The target is a GIY-YIG domain-containing protein from Alphaproteobacteria, possibly a single domain of the full protein. The binding site spans helices, strands and loops, mixing small hydrophobic patches with charged side chains. The binder is a nanobody, numbered sequentially along its chain. All structures and effects described here come from a computational model and have not been verified by experiment.

Target sequence: MNSLISWKGPFQLSKLYENRIPFGPGVYRLLSDANDPNSVVYIGAAANLRHEYQREVEVHAQVRMAKASAFAFAETPFANDQAVKLIESYRRRHGRKPLLNSGF

Starting nanobody: QVQLQESGGGLVQAGGSLRLSCATSTHLSRIIYMAWFRQAPGKEREFVAVLDVLDGSTDYANSVKNRFTISRDNAKNTVYLQMNSLKPEDTAVYYCAAYYRASSGGLSSLKKNWGQGTQVTVSS

Predicted structure:
């Protein structure tokens, strides 16, 4: 299952890495620690990964204490369906949704 | 979308106190961060305070630290800014902001919404 998803990153939320994020649709993960792949705090789907990355960078810059500090992604035309499956897989493994998913 | 309404502004003497309120159109648990910004005439809007709704942690601009306190009342879906030891340089329009993730067509998107603002005037 996970071997079929070509994850890129994680990239620390900074303008320096913006050009590494494509404009197309995909799924993404927000991490609280770029060096800890288990530090996932949010799983989402975006119609435009770069635009979503840019919004996350803006919030990270404005809110010094923000939980999300890094962004990993995978391009897919089926972003919504894939995000639902990834959140369900996370919930089965951890007994809950990612921290920031549970607030919505 | 999340709608925000500020209240509690007014005219106050230097050294005085005010409490601003920001009522939200949704349960606070649907919001990631609530923040206050302010804008003095001829200046850019500047950060004042922020509350992480999930864990309750807070942060403040250095200019207001130890004088201002951000807090919340979940039952009223309202966030407050208690302003003590007010100075003339605190004179500004104060805006609350909400940072939240919304689903639109099944896709998540990070959003930032502002209230209309409330005037605070501190006289010497």
């Amino acid at each position: 299952m996970n071997s079929l998803i070509s994850w890129k990153g994680p990239f620390q939320l900074s303008k320096l890495y913006e050009n590494r994020i494509p404009f197309g649709p995909g799924v993404y993960r927000l991490l609280s620690d770029a060096n800890d792949p288990n530090s996932v705090v949010y799983i989402g789907a975006a119609a435009n990964l770069r635009h979503e990355y840019q919004r996350e960078v803006e919030v990270h810059a404005q809110v010094r204490m923000a939980k999300a500090s890094a962004f990993a992604f995978a391009e897919t035309p089926f972003a919504n369906d894939q995000a639902v499956k990834l959140i369900e897989s996370y919930r089965r493994r951890h007994g809950r949704k990612p921290l920031l998913n549970s607030g919505f | 979308q999340v709608q925000l309404q500020e209240s509690g502004g007014g005219l106050v003497q230097a050294g005085g106190s005010l409490r601003l309120s920001c009522a939200t159109s949704t349960h606070l648990s649907r919001i990631i961060y609530m923040a206050w910004f302010r804008q003095a005439p001829g200046k850019e809007r500047e950060f004042v305070a922020v509350l992480d709704v999930l864990d309750g942690s807070t942060d403040y601009a250095n200019s207001v630290k130890n004088r201002f306190t951000i807090s919340r009342d979940n039952a009223k879906n309202t966030v407050y800014l208690q302003m003590n030891s007010l100075k003339p340089e605190d004179t500004a329009v104060y805006y609350c902001a909400a940072y939240y993730r919304a689903s639109s067509g099944g896709l998540s998107s990070l959003k930032k919404n502002w209230g209309q603002g409330t005037q605070v005037t501190v006289s010497s």

At the start, the nanobody's CDR1 and CDR2 lie against the target's V59 and its loop from V63 to K67. CDR3 stretches across the target's Y42, A45 to A47, and the helical residues from E52 to Q62. Each mutant is compared with the reference, meaning the best design so far.

What do S57R and L107F do together? In CDR2, S57 only grazes the target's M65, while L107 in CDR3 packs against the target's A45, A46, A47 and N80.

Result: The pair is predicted to be beneficial and becomes the reference. R57 packs on M65 and hydrogen-bonds to its backbone, despite the target's positive K67 nearby. F107 covers the same patch as leucine, where alanines plausibly leave room for a flat ring. This mutant alone cannot divide the credit.

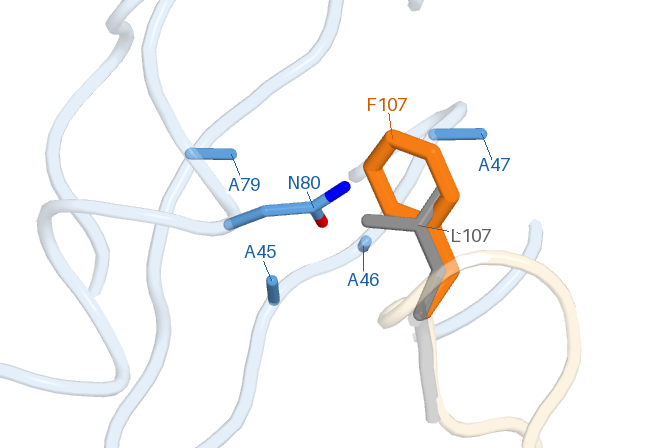
L107F beside the target's A45, A46, A47 and N80, with the old side chain gray, the new one orange and target residues blue. These views use one predicted model apiece and draw its polar contacts as dashes; the text counts only contacts that most of the models share.

How does I32L fare in CDR1? The isoleucine makes only marginal contact with the target's L100.

Result: This substitution is expected to enhance affinity and is carried forward. Leucine touches L100 just as lightly, although the nanobody's L54 now packs on the target's K67. The contacts at position 32 do not explain the gain.

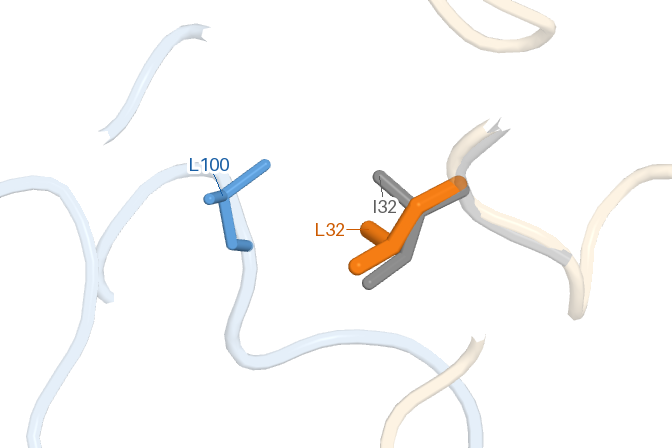
I32L near the target's L100.

What happens with L110F in CDR3? L110 packs on the target's R55, E56 and V59, and its backbone hydrogen-bonds to E52.

Result: A large drop in affinity is predicted. Phenylalanine keeps the backbone bond but loses R55, and the nanobody's S108 loses a hydrogen bond to the target's Y28. CDR2 packing thins too. The ring is probably too bulky to sit comfortably against this helix.

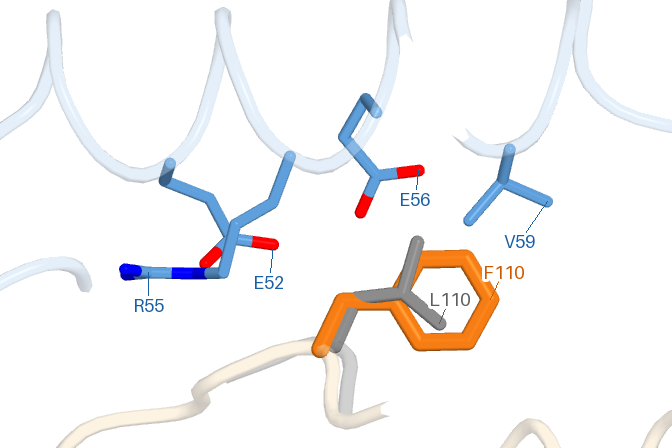
L110F with the target's E52, R55, E56 and V59.

What about F107L on its own? This restores the starting residue where the phenylalanine rests on the target's A45 to A47 and N80.

Result: The reversal is predicted to be deleterious. Leucine still covers the alanines but no longer packs on N80, and CDR3 loses polar contacts with the target's Y28, E52 and R55. Phenylalanine therefore contributes in its own right, perhaps by steadying the loop.

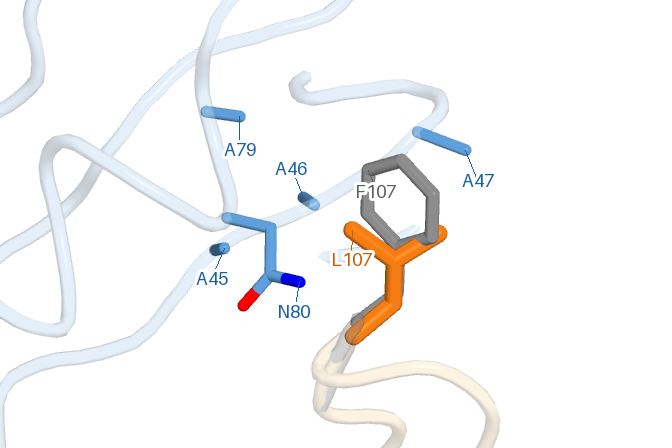
F107L against the target's A45 to A47 and N80.

And if R57I accompanies F107L? In the reference, R57 packs on the target's M65 and bonds to its backbone, while F107 covers the alanine patch and N80.

Result: Together they are expected to reduce affinity sharply. L107 again misses N80, and I57 hardly reaches M65. The loss exceeds that of F107L alone, suggesting that arginine's length and hydrogen bond matter too.

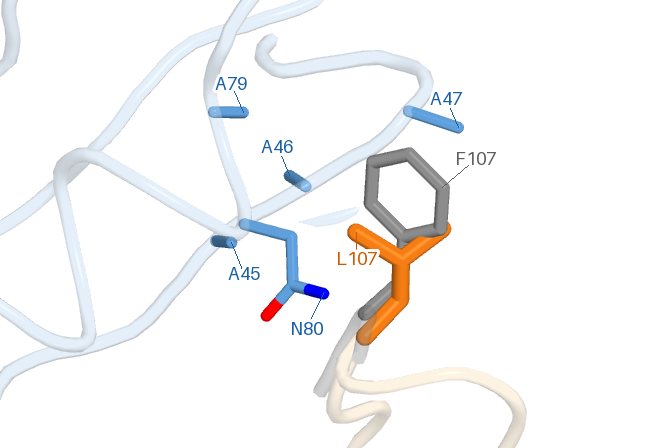
F107L, one substitution of the pair, beside the target's A45 to A47 and N80.

How do Y33W and A102G play out? Y33 in CDR1 packs on the target's V63 and A66 and hydrogen-bonds to the backbone of K67. A102 in CDR3 has no lasting contact with the target.

Result: This mutant is predicted to be strongly deleterious. Tryptophan adds packing on V59 but lacks the bond to K67, and G102 remains out of contact. The missing bond is a plausible cause, but glycine could also loosen CDR3, so the blame cannot be assigned.

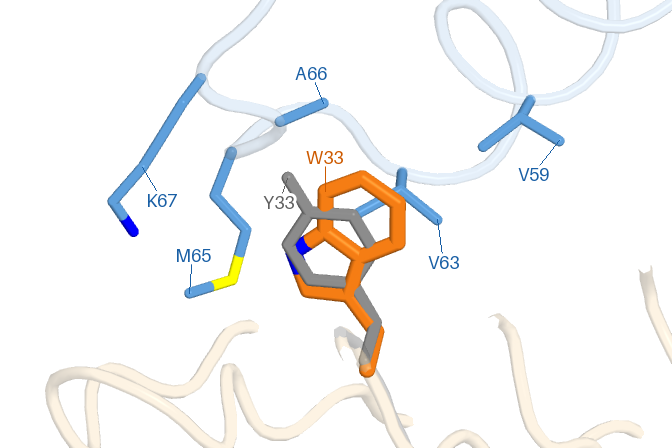
Y33W with the target's V59, V63, A66 and K67.

What does L110A do? The leucine still lies against the target's R55, E56 and V59, with its backbone bonded to E52.

Result: Affinity is expected to rise, and this mutant becomes the reference. Alanine gives up the packing and keeps only the backbone bond. Meanwhile, the nanobody's R101 gains hydrogen bonds to the target's Y28 and Y42, and its Y99 packs on Q62. With alanine ahead of leucine and phenylalanine far behind, a small side chain seems to let the rest of CDR3 settle better.

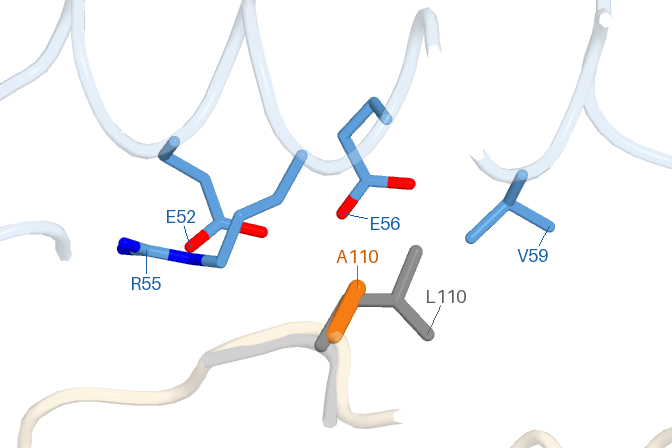
L110A with the target's E52, R55, E56 and V59.

What follows from Y33N alone? The tyrosine ring lies on the target's V63 and A66, and the residue bonds to the K67 backbone.

Result: The model predicts a steep loss of affinity. Asparagine retains only V63, and the nanobody's R57 loses its bond to the target's M65. Although asparagine can form hydrogen bonds, it is probably too short to replace this one. Both replacements for Y33 lack the K67 bond, hinting that tyrosine's ring and hydroxyl work together.

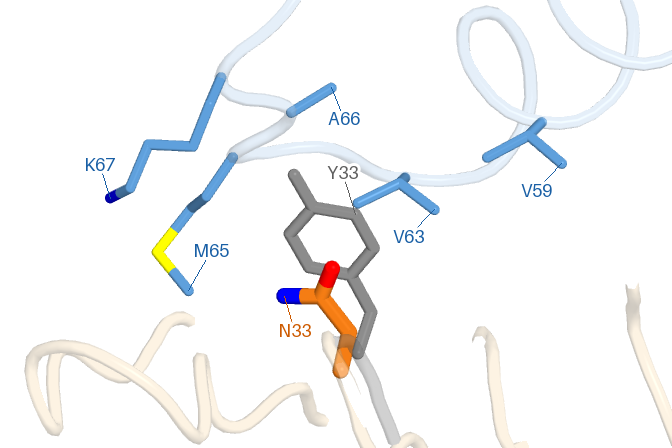
Y33N with the target's V59, V63, A66 and K67.

How does D55E compare in CDR2? The aspartate forms a salt bridge with the target's K67.

Result: The longer acid is predicted to be deleterious. Glutamate keeps the salt bridge and adds packing on K67, but the nanobody's R57 no longer bonds to the target's M65 backbone. The extra length may disturb that neighboring arrangement even though the charge is unchanged.

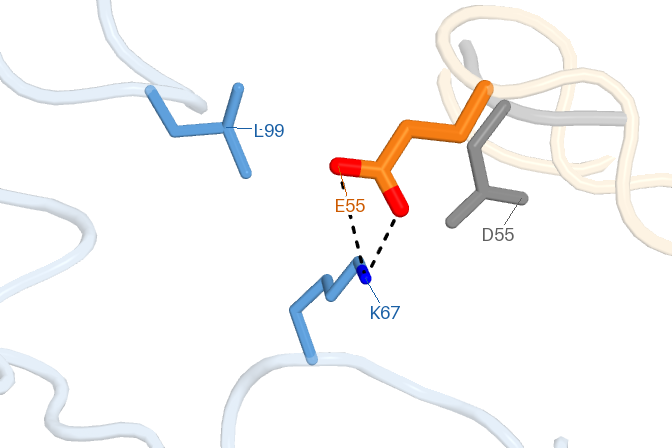
D55E near the target's K67 and L99.

What is the effect of Y99F in CDR3? The nanobody's Y99 packs on the target's V59, Q62 and V63 and hydrogen-bonds to Q62.

Result: Removing the hydroxyl is predicted to be neutral, so tyrosine stays. Phenylalanine loses the hydrogen bond but preserves the packing, which suggests that the ring does most of the work.

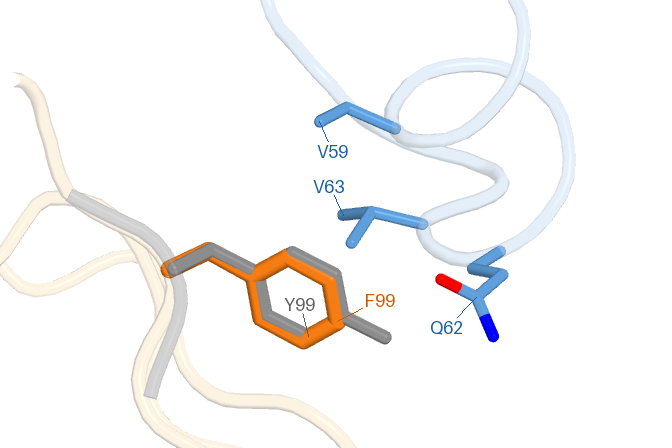
Y99F against the target's V59, Q62 and V63.

Where does L54I lead? This CDR2 leucine packs on the target's K67 and L99.

Result: Expected affinity is about the same, and the reference stands. Isoleucine holds on to L99 but not K67, so a hydrophobic contact with L99 may be enough here.

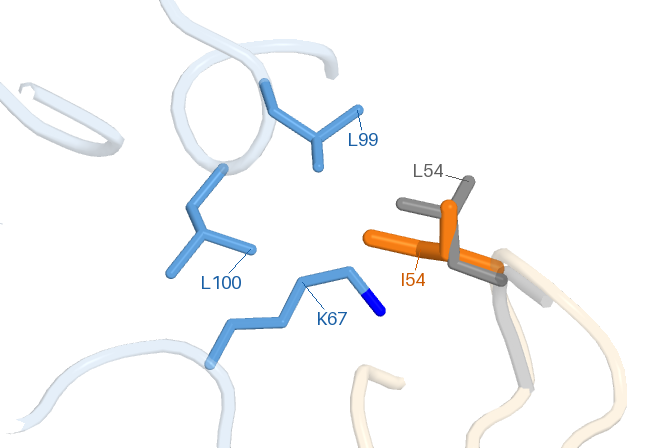
L54I near the target's K67, L99 and L100.

What about S29A in CDR1? The serine makes no persistent contact with the target.

Result: The substitution is predicted to be neutral and is not kept. Alanine makes no steady contact either, so the interface probably has little use for either side chain.

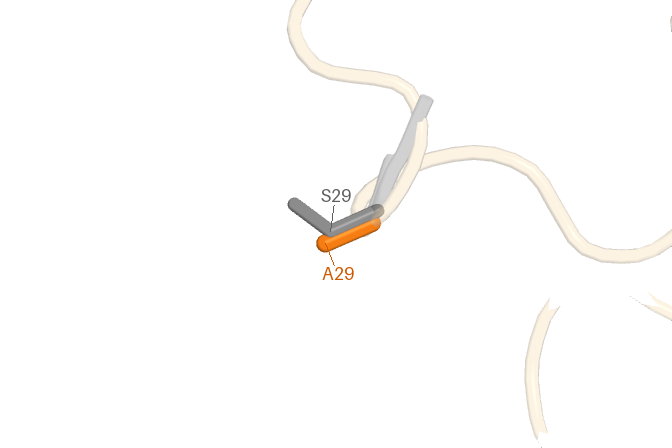
S29A, with no target residue close enough to be drawn.

What does G105S bring to CDR3? The glycine hydrogen-bonds through its backbone to the target's N80.

Result: No real change in affinity is expected, and glycine remains. Serine makes the same backbone bond, and the loop apparently has room for its small side chain.

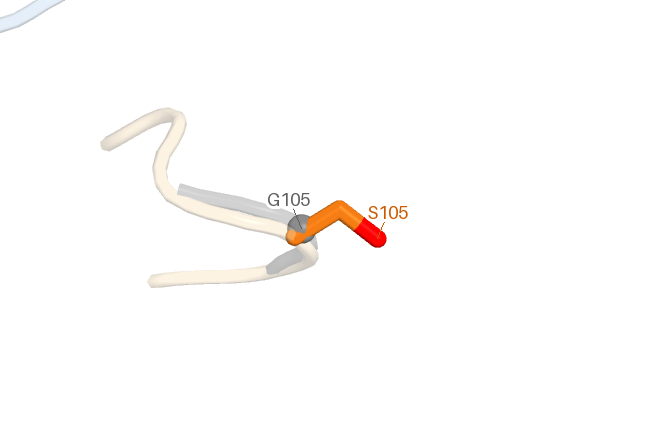
G105S, shown without target residues because none is near enough to draw.

How does Y99N fare? The nanobody's tyrosine lies across the target's V59, Q62 and V63, with a hydrogen bond to Q62.

Result: This mutant is predicted to be severely deleterious. The model cannot place the nanobody with confidence, so no new contacts can be described. Since phenylalanine is tolerated, the likely problem is losing a large hydrophobic ring over the valines.

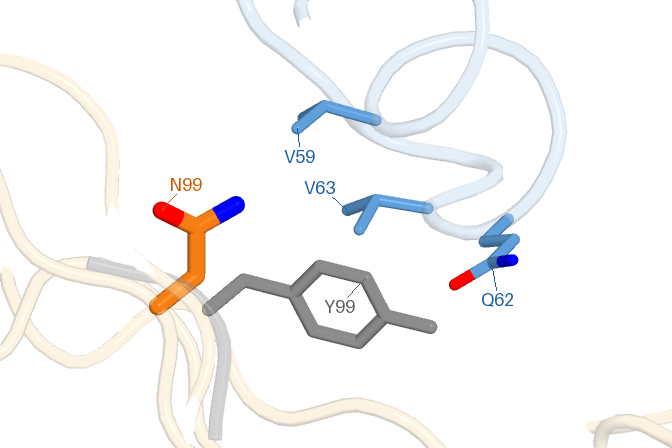
Y99N with the target's V59, Q62 and V63.

What happens when R57Y joins D59E in CDR2? R57 packs on the target's M65 and bonds to its backbone, while D59 forms a salt bridge with the target's R64.

Result: The combination is expected to reduce affinity. E59 keeps the salt bridge, and both new residues pack on M65, but Y57 makes no bond to its backbone. That loss may matter, as it also occurs with isoleucine, though neither substitution is tested alone.

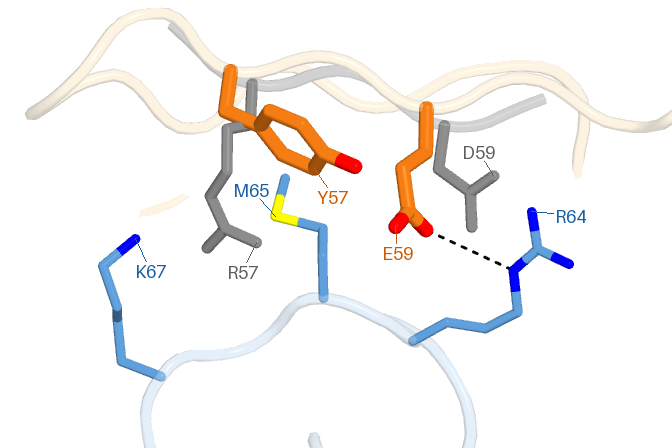
R57Y and D59E beside the target's R64, M65 and K67.

What does L32W do in CDR1? The leucine just brushes the target's L100.

Result: Tryptophan is predicted to be neutral and is not adopted. It packs on the target's L30, Y42 and L100 and bonds to the L100 backbone. However, the nanobody's R101 and S108 lose contacts with Y42, and its S109 loses a bond to the target's R55. The gains and losses may simply cancel.

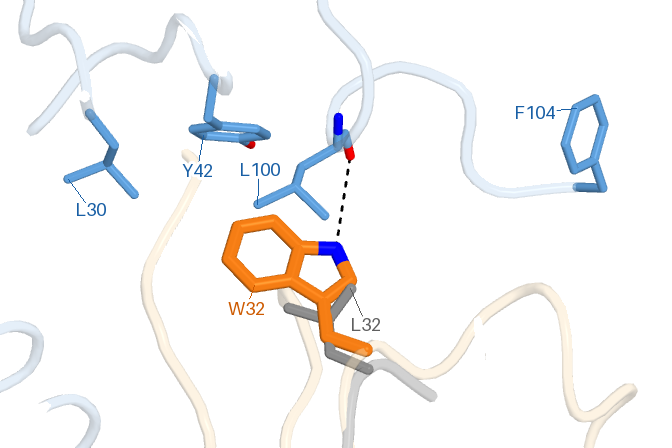
L32W with the target's L30, Y42, L100 and F104.

The best design carries I32L, S57R, L107F and L110A. It is predicted to bind far better than the starting nanobody, and its interface is modelled with confidence.

Final nanobody: QVQLQESGGGLVQAGGSLRLSCATSTHLSRILYMAWFRQAPGKEREFVAVLDVLDGRTDYANSVKNRFTISRDNAKNTVYLQMNSLKPEDTAVYYCAAYYRASSGGFSSAKKNWGQGTQVTVSS

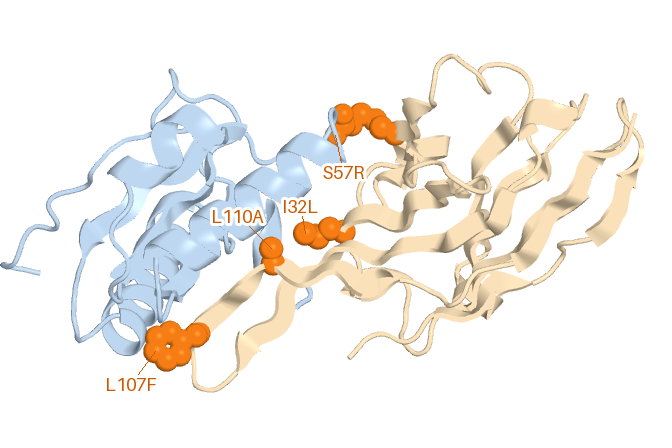
The final complex, with the target pale blue, the nanobody pale orange and side chains that differ from the start as orange spheres.

For this target, the predictions favor aromatic side chains at key nanobody positions: tyrosine at 33 against the target's V63, A66 and K67 backbone, tyrosine or phenylalanine at 99 over V59 and V63, and phenylalanine at 107 on the alanine patch and N80. In CDR2, they favor arginine at 57 to reach the target's M65 backbone and aspartate at 55 facing K67. The nanobody's D52 and D59 also pair with the target's K67 and R64, while its R101 and S108 bond to Y28 and Y42, though these positions are not tested individually.

Position 110 does best with a small alanine, and position 32 prefers leucine to isoleucine, with no further benefit from tryptophan. Positions 29, 54 and 105 tolerate the modest substitutions tried. The predictions argue against bulk at 110, a short polar side chain at 33 or 99, and a longer acid at 55. Extra packing is not favored when it costs hydrogen bonds nearby.